The binder covers a surface of a DUF4440 domain-containing protein from Actinomycetes where strands, a short stretch of helix and several loops lie side by side. The surface mixes aromatic and aliphatic side chains with charged ones and exposed backbone.

The target sequence is: MPEVSTSDRAAVEAVVARFFAAFVSGPDAAERAADLRAVLLPQALVVRTAPADPAGPTTYDVEGFIAPRVALLASGTMTDFREWVVAGRTDLAGDIAQHWCTYAKSWHQDGAEVTGSGTKSIQLVRTADGWRISAVAWVDDPA

The starting design, a 66-residue minibinder, is: SSSDDDDEEERILKEMIRILRRLLRRLKSSPKSGSAANRRAIQFIQFLIEMLNNFLQAVRARKRQQ

In silico complex, binder last:
Amino acid sequence: MPEVSTSDRAAVEAVVARFFAAFVSGPDAAERAADLRAVLLPQALVVRTAPADPAGPTTYDVEGFIAPRVALLASGTMTDFREWVVAGRTDLAGDIAQHWCTYAKSWHQDGAEVTGSGTKSIQLVRTADGWRISAVAWVDDPA
Amino acid sequence: SSSDDDDEEERILKEMIRILRRLLRRLKSSPKSGSAANRRAIQFIQFLIEMLNNFLQAVRARKRQQ
Repeated sequence: MPEVSTSDRAAVEAVVARFFAAFVSGPDAAERAADLRAVLLPQALVVRTAPADPAGPTTYDVEGFIAPRVALLASGTMTDFREWVVAGRTDLAGDIAQHWCTYAKSWHQDGAEVTGSGTKSIQLVRTADGWRISAVAWVDDPA
Repeated sequence: SSSDDDDEEERILKEMIRILRRLLRRLKSSPKSGSAANRRAIQFIQFLIEMLNNFLQAVRARKRQQ
């Protein structure tokens, strides 16, 4: 049996990596929607925050988060889209985990190379089907 | 000039975002904010704001690279 905490940490980080890898532009974007549904609990809480926004944070359900983003990524408006973890940590206790990370993203749009960055807080739980994301909150750094 | 066109595009995008944020705030404060229709509208408007921010970032990147 491999080390239990190493195996659990690797499994959690694989789910997080699968979540980030799902955001691709082009014809594969629709297939990647299946990856997002596979890593998120059906009732996962997805929250975008923006410190300067007087409306406060916005909560998405899973389909409200996935469907329009996948449509945008498939549309050709953005090309060579990538998003990845820059630095993160994973903490585990029993059947709960958290992943706190900074991320970067890049793509081409409207004749320009565009980059972005931010911070994601990702909550996970172990289920009968493996580790699943129960909540994501994020904030994009200002451009 | 193309610099003036980029400045105008940026101004228009900022104004669109401001208007949508005001709508979003009104929907979130509505007595019907918990309804399925209002929740879907709130989520969609937030996504539109994010999409417009992507365009705004592209305009700003173009201006820095010119």

The binder's first helix meets the target's loop around Asp53 to Pro57, while its second helix runs across the rest of the site. Every structure here, and every rise or fall in binding, is a computed prediction that no measurement has confirmed. Each design is compared with the working design, the best so far, which is initially the starting sequence.

Q: What happens with A58Y, R60M and Q65I in the second helix?

A: Computed binding goes down. The binder's Ala58 originally rests against the target's Gln109, while its Arg60 and Gln65 contribute little contact. Tyrosine may be too bulky there, but the new complex cannot be modelled reliably, and no single change can be blamed.

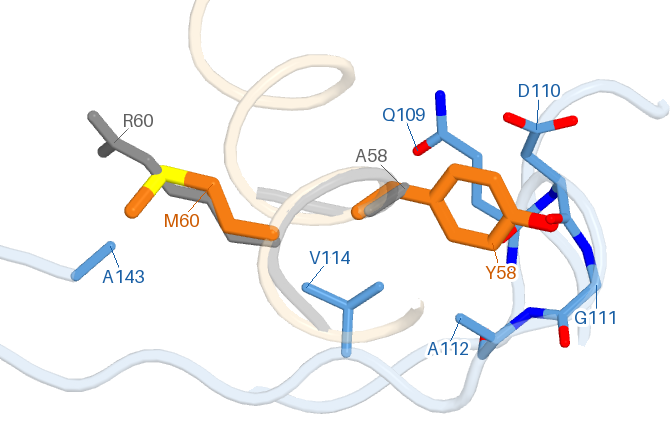
A58Y and R60M, laid onto the earlier design's pose near the target's Gln109, Val114 and Ala143, with old side chains gray, new ones orange and target residues blue. The close-ups each come from a single predicted structure, whose polar contacts are dashed; only those that persist from model to model count as bonds in the text.

Q: How do R21E and R62Q fare, one in each helix?

A: They are predicted to weaken binding. The binder's Arg21 and Arg62 form salt bridges with the target's Asp53 and Asp110, respectively. Reversing one charge and removing the other plausibly costs that attraction, though the new placement is too uncertain to tell.

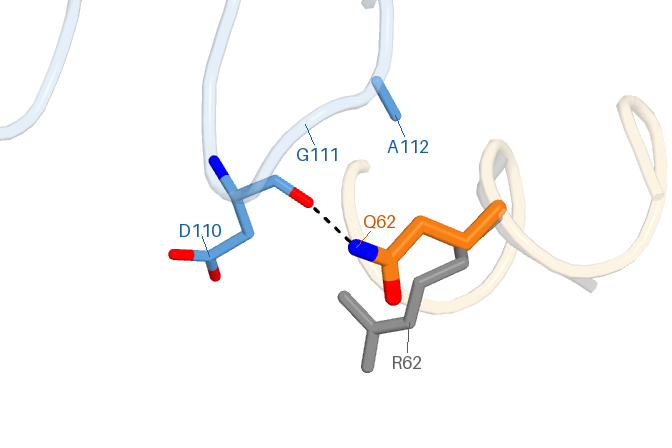
R62Q beside the target's Asp110, Gly111 and Ala112.

Q: What does Q43L do on its own?

A: The modelled interaction gets weaker. The binder's Gln43 lies against the target's Tyr60. Leucine might seem a natural partner for a ring, but no dependable arrangement emerges, leaving the loss unexplained.

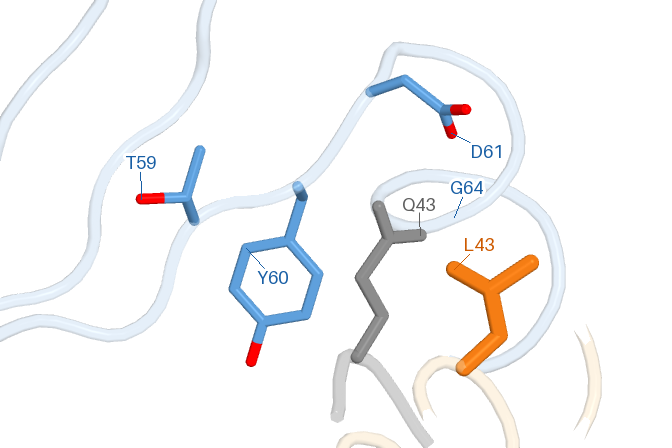
Q43L near the target's Thr59, Tyr60 and Asp61.

Q: And Q46G, in the middle of the second helix?

A: Computed binding goes up, and this becomes the working design. The binder's Gln46 touches the target's Arg48, Thr58 and Tyr60, hydrogen bonding to Thr58. Glycine gives up most of this, and the binder's Lys28 also loses its bond to Thr58. However, the backbone of the binder's Phe47 gains a hydrogen bond to Tyr60. Removing the side chain probably lets the helix settle closer.

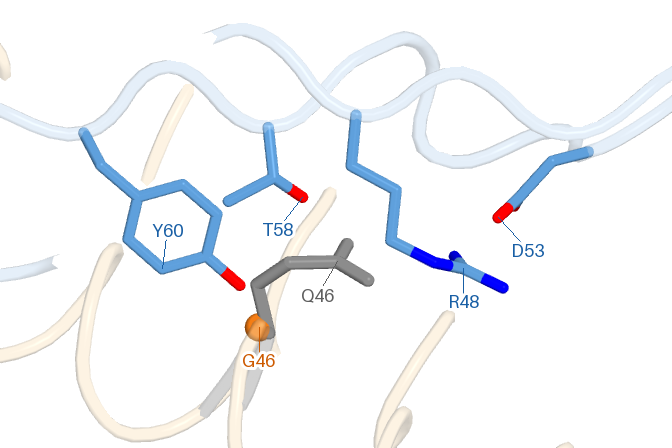
Q46G with the target's Arg48, Thr58 and Tyr60.

Q: With Gly46 in place, what comes of Q43S, A58I and R60A?

A: Computed binding drops sharply, and the binder has no trustworthy position. The changes shorten the side chain facing the target's Tyr60, enlarge the one facing its Gln109 and trim one that grazes its Ala143. Crowding at binder position 58 is again possible but unproven.

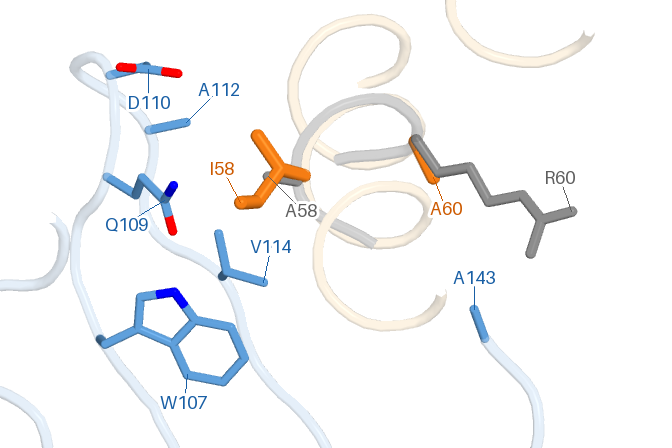
A58I and R60A near the target's Gln109, Val114 and Ala143.

Q: What about F55L with A58G?

A: The modelled interaction gets much weaker. The binder's Phe55 leans on the target's Thr77 and Asp110, and its Ala58 on Gln109; the smaller replacements hardly reach the surface. Hydrogen bonds also vanish from the binder's Glu50 to the target's Tyr60 and from its Arg62 to the Asp110 backbone, suggesting that the helix loses its seating.

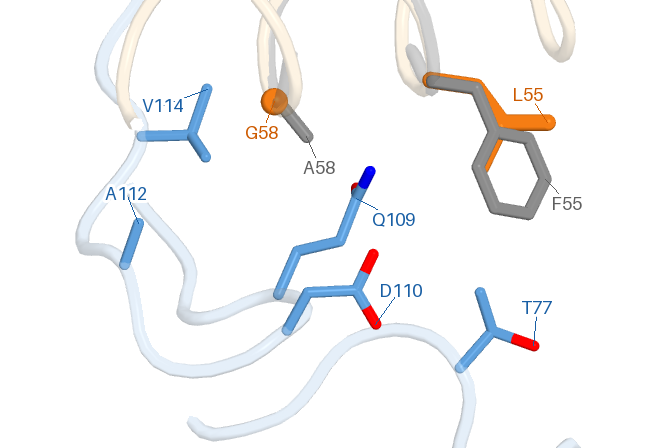
F55L and A58G with the target's Thr77, Gln109 and Asp110.

Q: How does Q43H compare?

A: It is predicted to weaken binding. Histidine keeps contact with the target's Tyr60 and adds a hydrogen bond to its Thr59 backbone, while the binder's Lys28 regains Thr58. Yet the bond from the binder's Phe47 backbone to Tyr60 disappears, and it may be worth more than both gains.

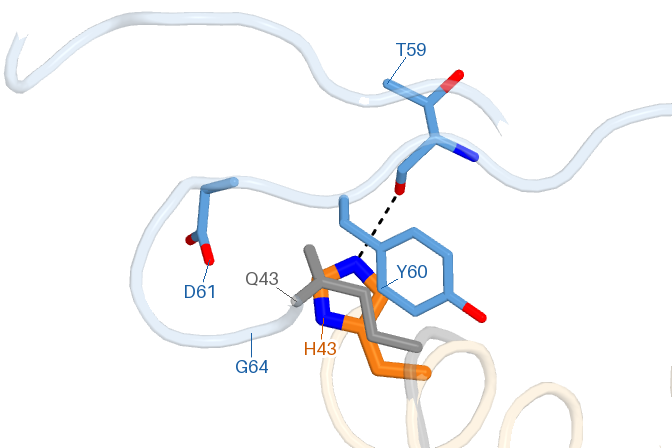
Q43H beside the target's Thr59 and Tyr60.

Q: What follows from F47V?

A: Computed binding goes down. The binder's Phe47 spreads over Pro68, Arg69 and Leu72 on the target's helix. Valine touches Tyr60 and Pro68 but loses Arg69, Leu72 and the backbone bond to Tyr60. It seems too short to cover this patch.

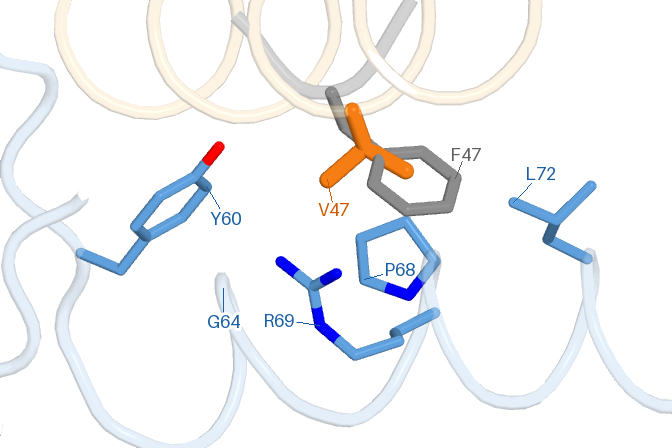
F47V with the target's Tyr60, Pro68, Arg69 and Leu72.

Q: Where do N54F and Q57A lead?

A: The modelled interaction gets stronger, and both join the working design. The binder's Asn54 touches only the target's Trp107, whereas phenylalanine also reaches Leu72, Met78 and Phe81. Binder position 57 trades the target's Ala143 for Trp107, and the binder's Ala61 now meets Val114. Filling a hydrophobic pocket is an appealing explanation, although neither change is tested alone.

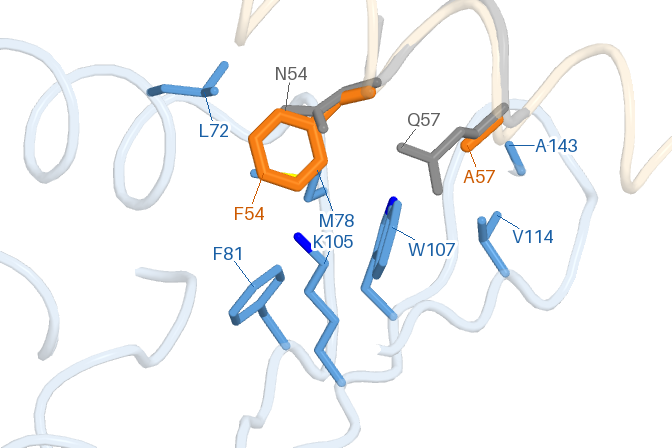
N54F and Q57A among the target's Leu72, Met78, Phe81, Trp107 and Ala143.

Q: What is the effect of F47Y with I49E?

A: The pair is predicted to weaken binding. The binder's Tyr47 hydrogen bonds to the target's Pro68 backbone but leaves Arg69 and Leu72. Where isoleucine only brushes the target's Arg48, the binder's Glu49 forms a salt bridge, but it also approaches the like-charged Asp53. The binder's Glu50 loses its bond to Tyr60. The new polar contacts apparently fail to repay these costs.

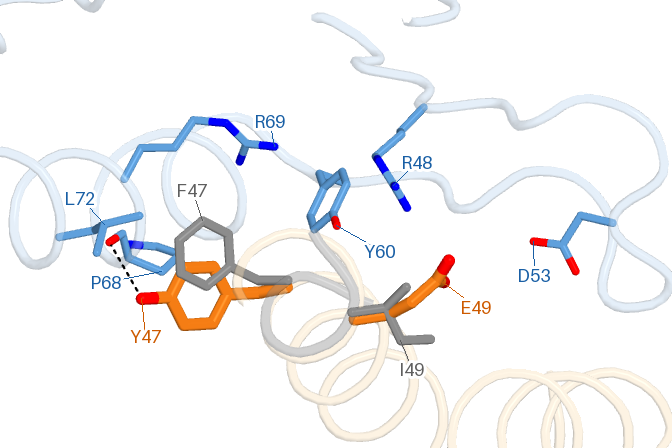
F47Y and I49E with the target's Arg48, Asp53, Pro68, Arg69 and Leu72.

Q: Suppose F47Y is paired with A61D?

A: Computed binding falls steeply, with no reliable model of the complex. Besides altering the ring on the target's helix, this puts a charge where the binder's Ala61 meets the target's nonpolar Val114. Either could contribute.

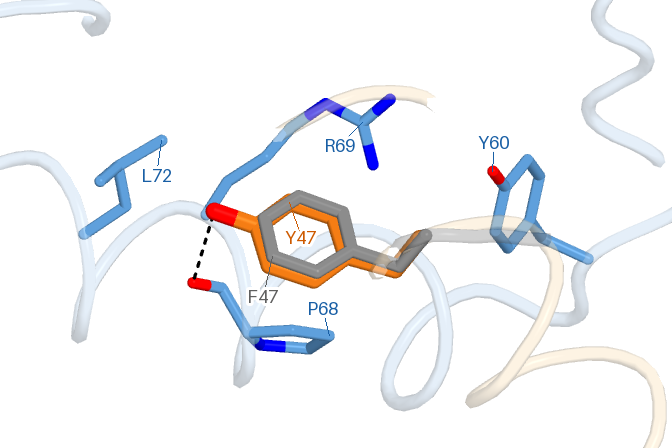
F47Y near the target's Pro68, Arg69 and Leu72.

Q: What do R21Q and M51L bring?

A: Computed binding stays about level, so neither is kept. The binder's Gln21 loses the salt bridge to the target's Asp53 but still touches that residue, along with Pro54. Its Leu51 covers the target's Leu72 as methionine does. The bridge appears dispensable in this combination.

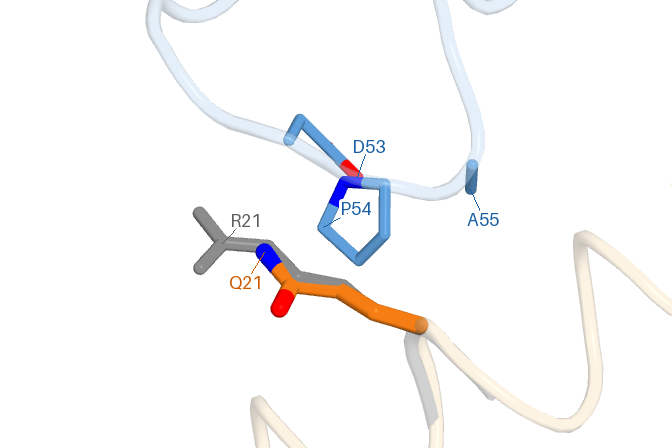
R21Q beside the target's Asp53, Pro54 and Ala55.

Q: And R21Q together with R25V and F55K?

A: These are predicted to strengthen binding, and all enter the working design. The binder's Gln21 again touches the target's Asp53 and Pro54, while Val25 keeps arginine's contact with the target's Ala55 but not Pro54. Binder position 55 exchanges contact with the target's Thr77 for a salt bridge to Asp110, which the binder's Arg62 relinquishes. Lysine may be better placed to pair with this acidic loop, but its share is not isolated.

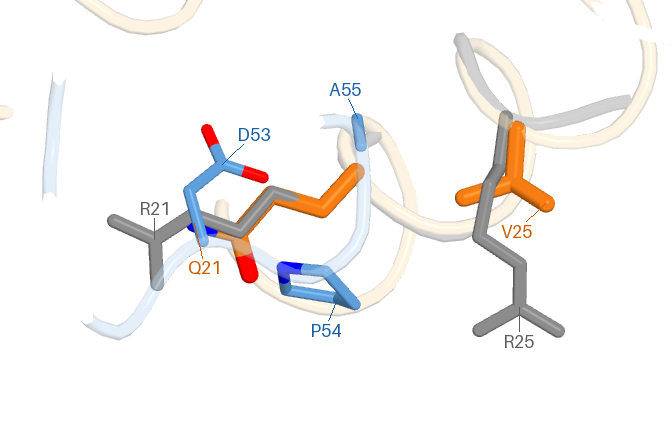
R21Q and R25V along the target's Asp53, Pro54 and Ala55.

Q: What results from Q21R, F47E and A61E?

A: The modelled interaction gets far weaker. The binder's Arg21 recovers its salt bridge to the target's Asp53, but Glu47 retains only Pro68 of the ring's partners, and the binder's Glu61 sits against the target's Ala112 and Val114. Hydrogen bonds to the target's Tyr60 and Glu113 backbone are lost. Placing charges on nonpolar surfaces is a likely cost.

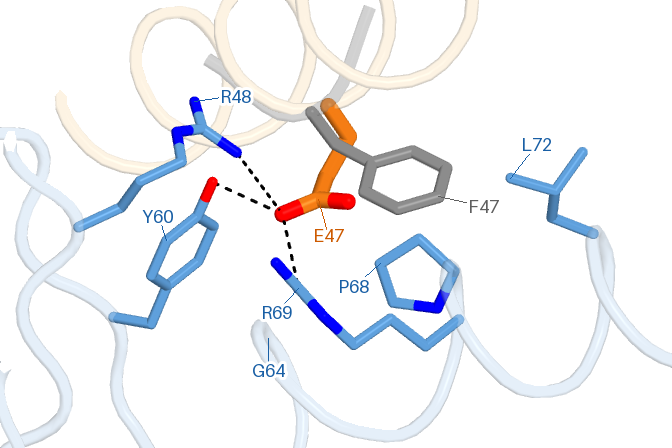
F47E with the target's Tyr60, Pro68, Arg69 and Leu72.

Q: How about V25R, S29A and R40A?

A: The modelled interaction is essentially unchanged, and the working design stands. The binder's Arg25 adds a hydrogen bond to the target's Pro54 backbone, and its position 29 makes no lasting contact either way. Its Ala40 loses a salt bridge to the target's Asp61, whose backbone now bonds to the binder's Gln43. These exchanges may cancel, or each may matter little.

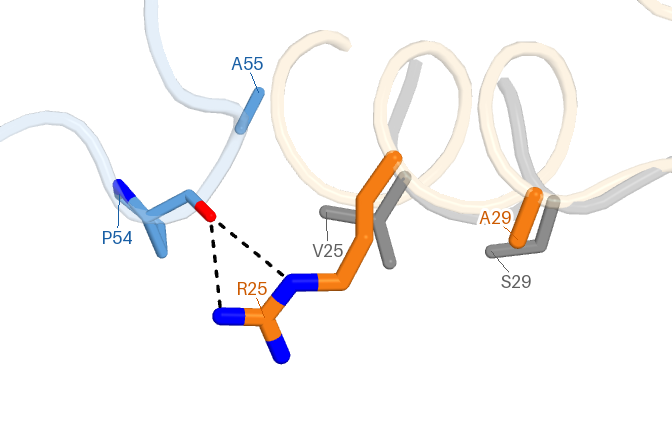
V25R and S29A near the target's Pro54 and Ala55.

Q: What happens with F54Y and R60K?

A: Computed binding holds about steady, and neither is adopted. The binder's Tyr54 meets the same target residues as phenylalanine: Leu72, Met78, Phe81 and Trp107. Its Lys60 rests on the target's Ala143, which arginine only skims. The pocket seems to accept either ring.

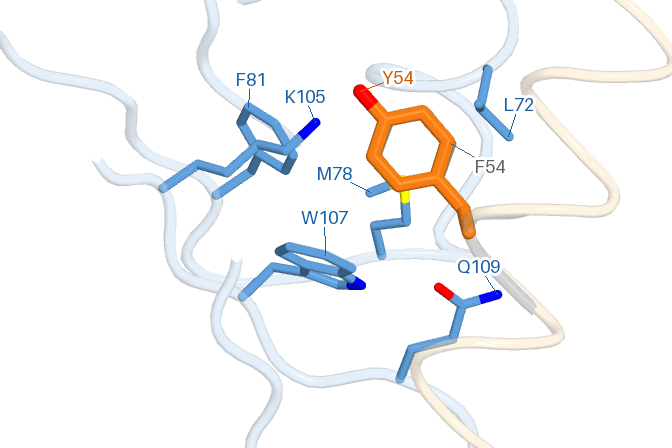
F54Y among the target's Leu72, Met78, Phe81 and Trp107.

The best design overall carries R21Q, R25V, Q46G, N54F, F55K and Q57A. It is predicted to bind far more strongly than the starting design, and its interface is modelled with confidence.

Its sequence is: SSSDDDDEEERILKEMIRILQRLLVRLKSSPKSGSAANRRAIQFIGFLIEMLNFKLAAVRARKRQQ

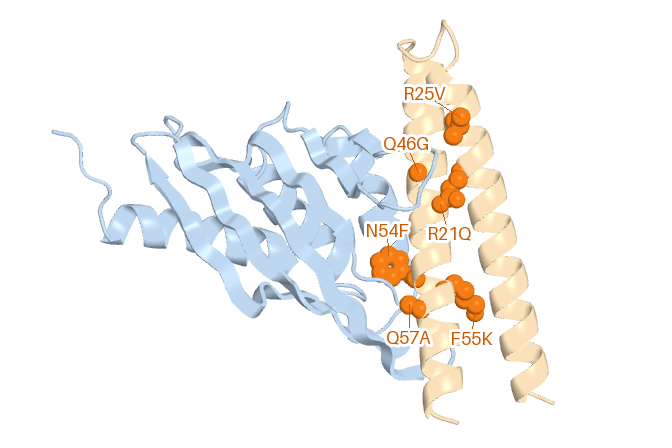
The final complex, with the target pale blue, the binder pale orange and side chains that differ from the start as orange spheres.

What does this target want from a binder? The predictions favor a closely seated second helix with phenylalanine at binder position 47, over the target's Pro68, Arg69 and Leu72, and phenylalanine or tyrosine at 54, in the pocket beside Trp107. They favor glycine at binder position 46, whose backbone also bonds to the target's Tyr60 in the final model, and glutamine over leucine or histidine at 43.

Around these, the best model has alanines at binder positions 57, 58 and 61, and methionine at 51, where leucine seems tolerated. The binder's Glu50 links the target's Tyr60 and Arg69, and its Lys55 pairs with Asp110. On the first helix, the binder's Lys28 bonds to the target's loop backbone, while positions 21 and 25 look forgiving.

The predictions argue against replacing the binder's Phe47 and, less firmly because the changes come in groups, against resizing its Ala58 or putting acids at 21, 49 or 61. An added hydrogen bond or salt bridge is not favored when it comes at the expense of nonpolar cover or the bonds to the target's Tyr60.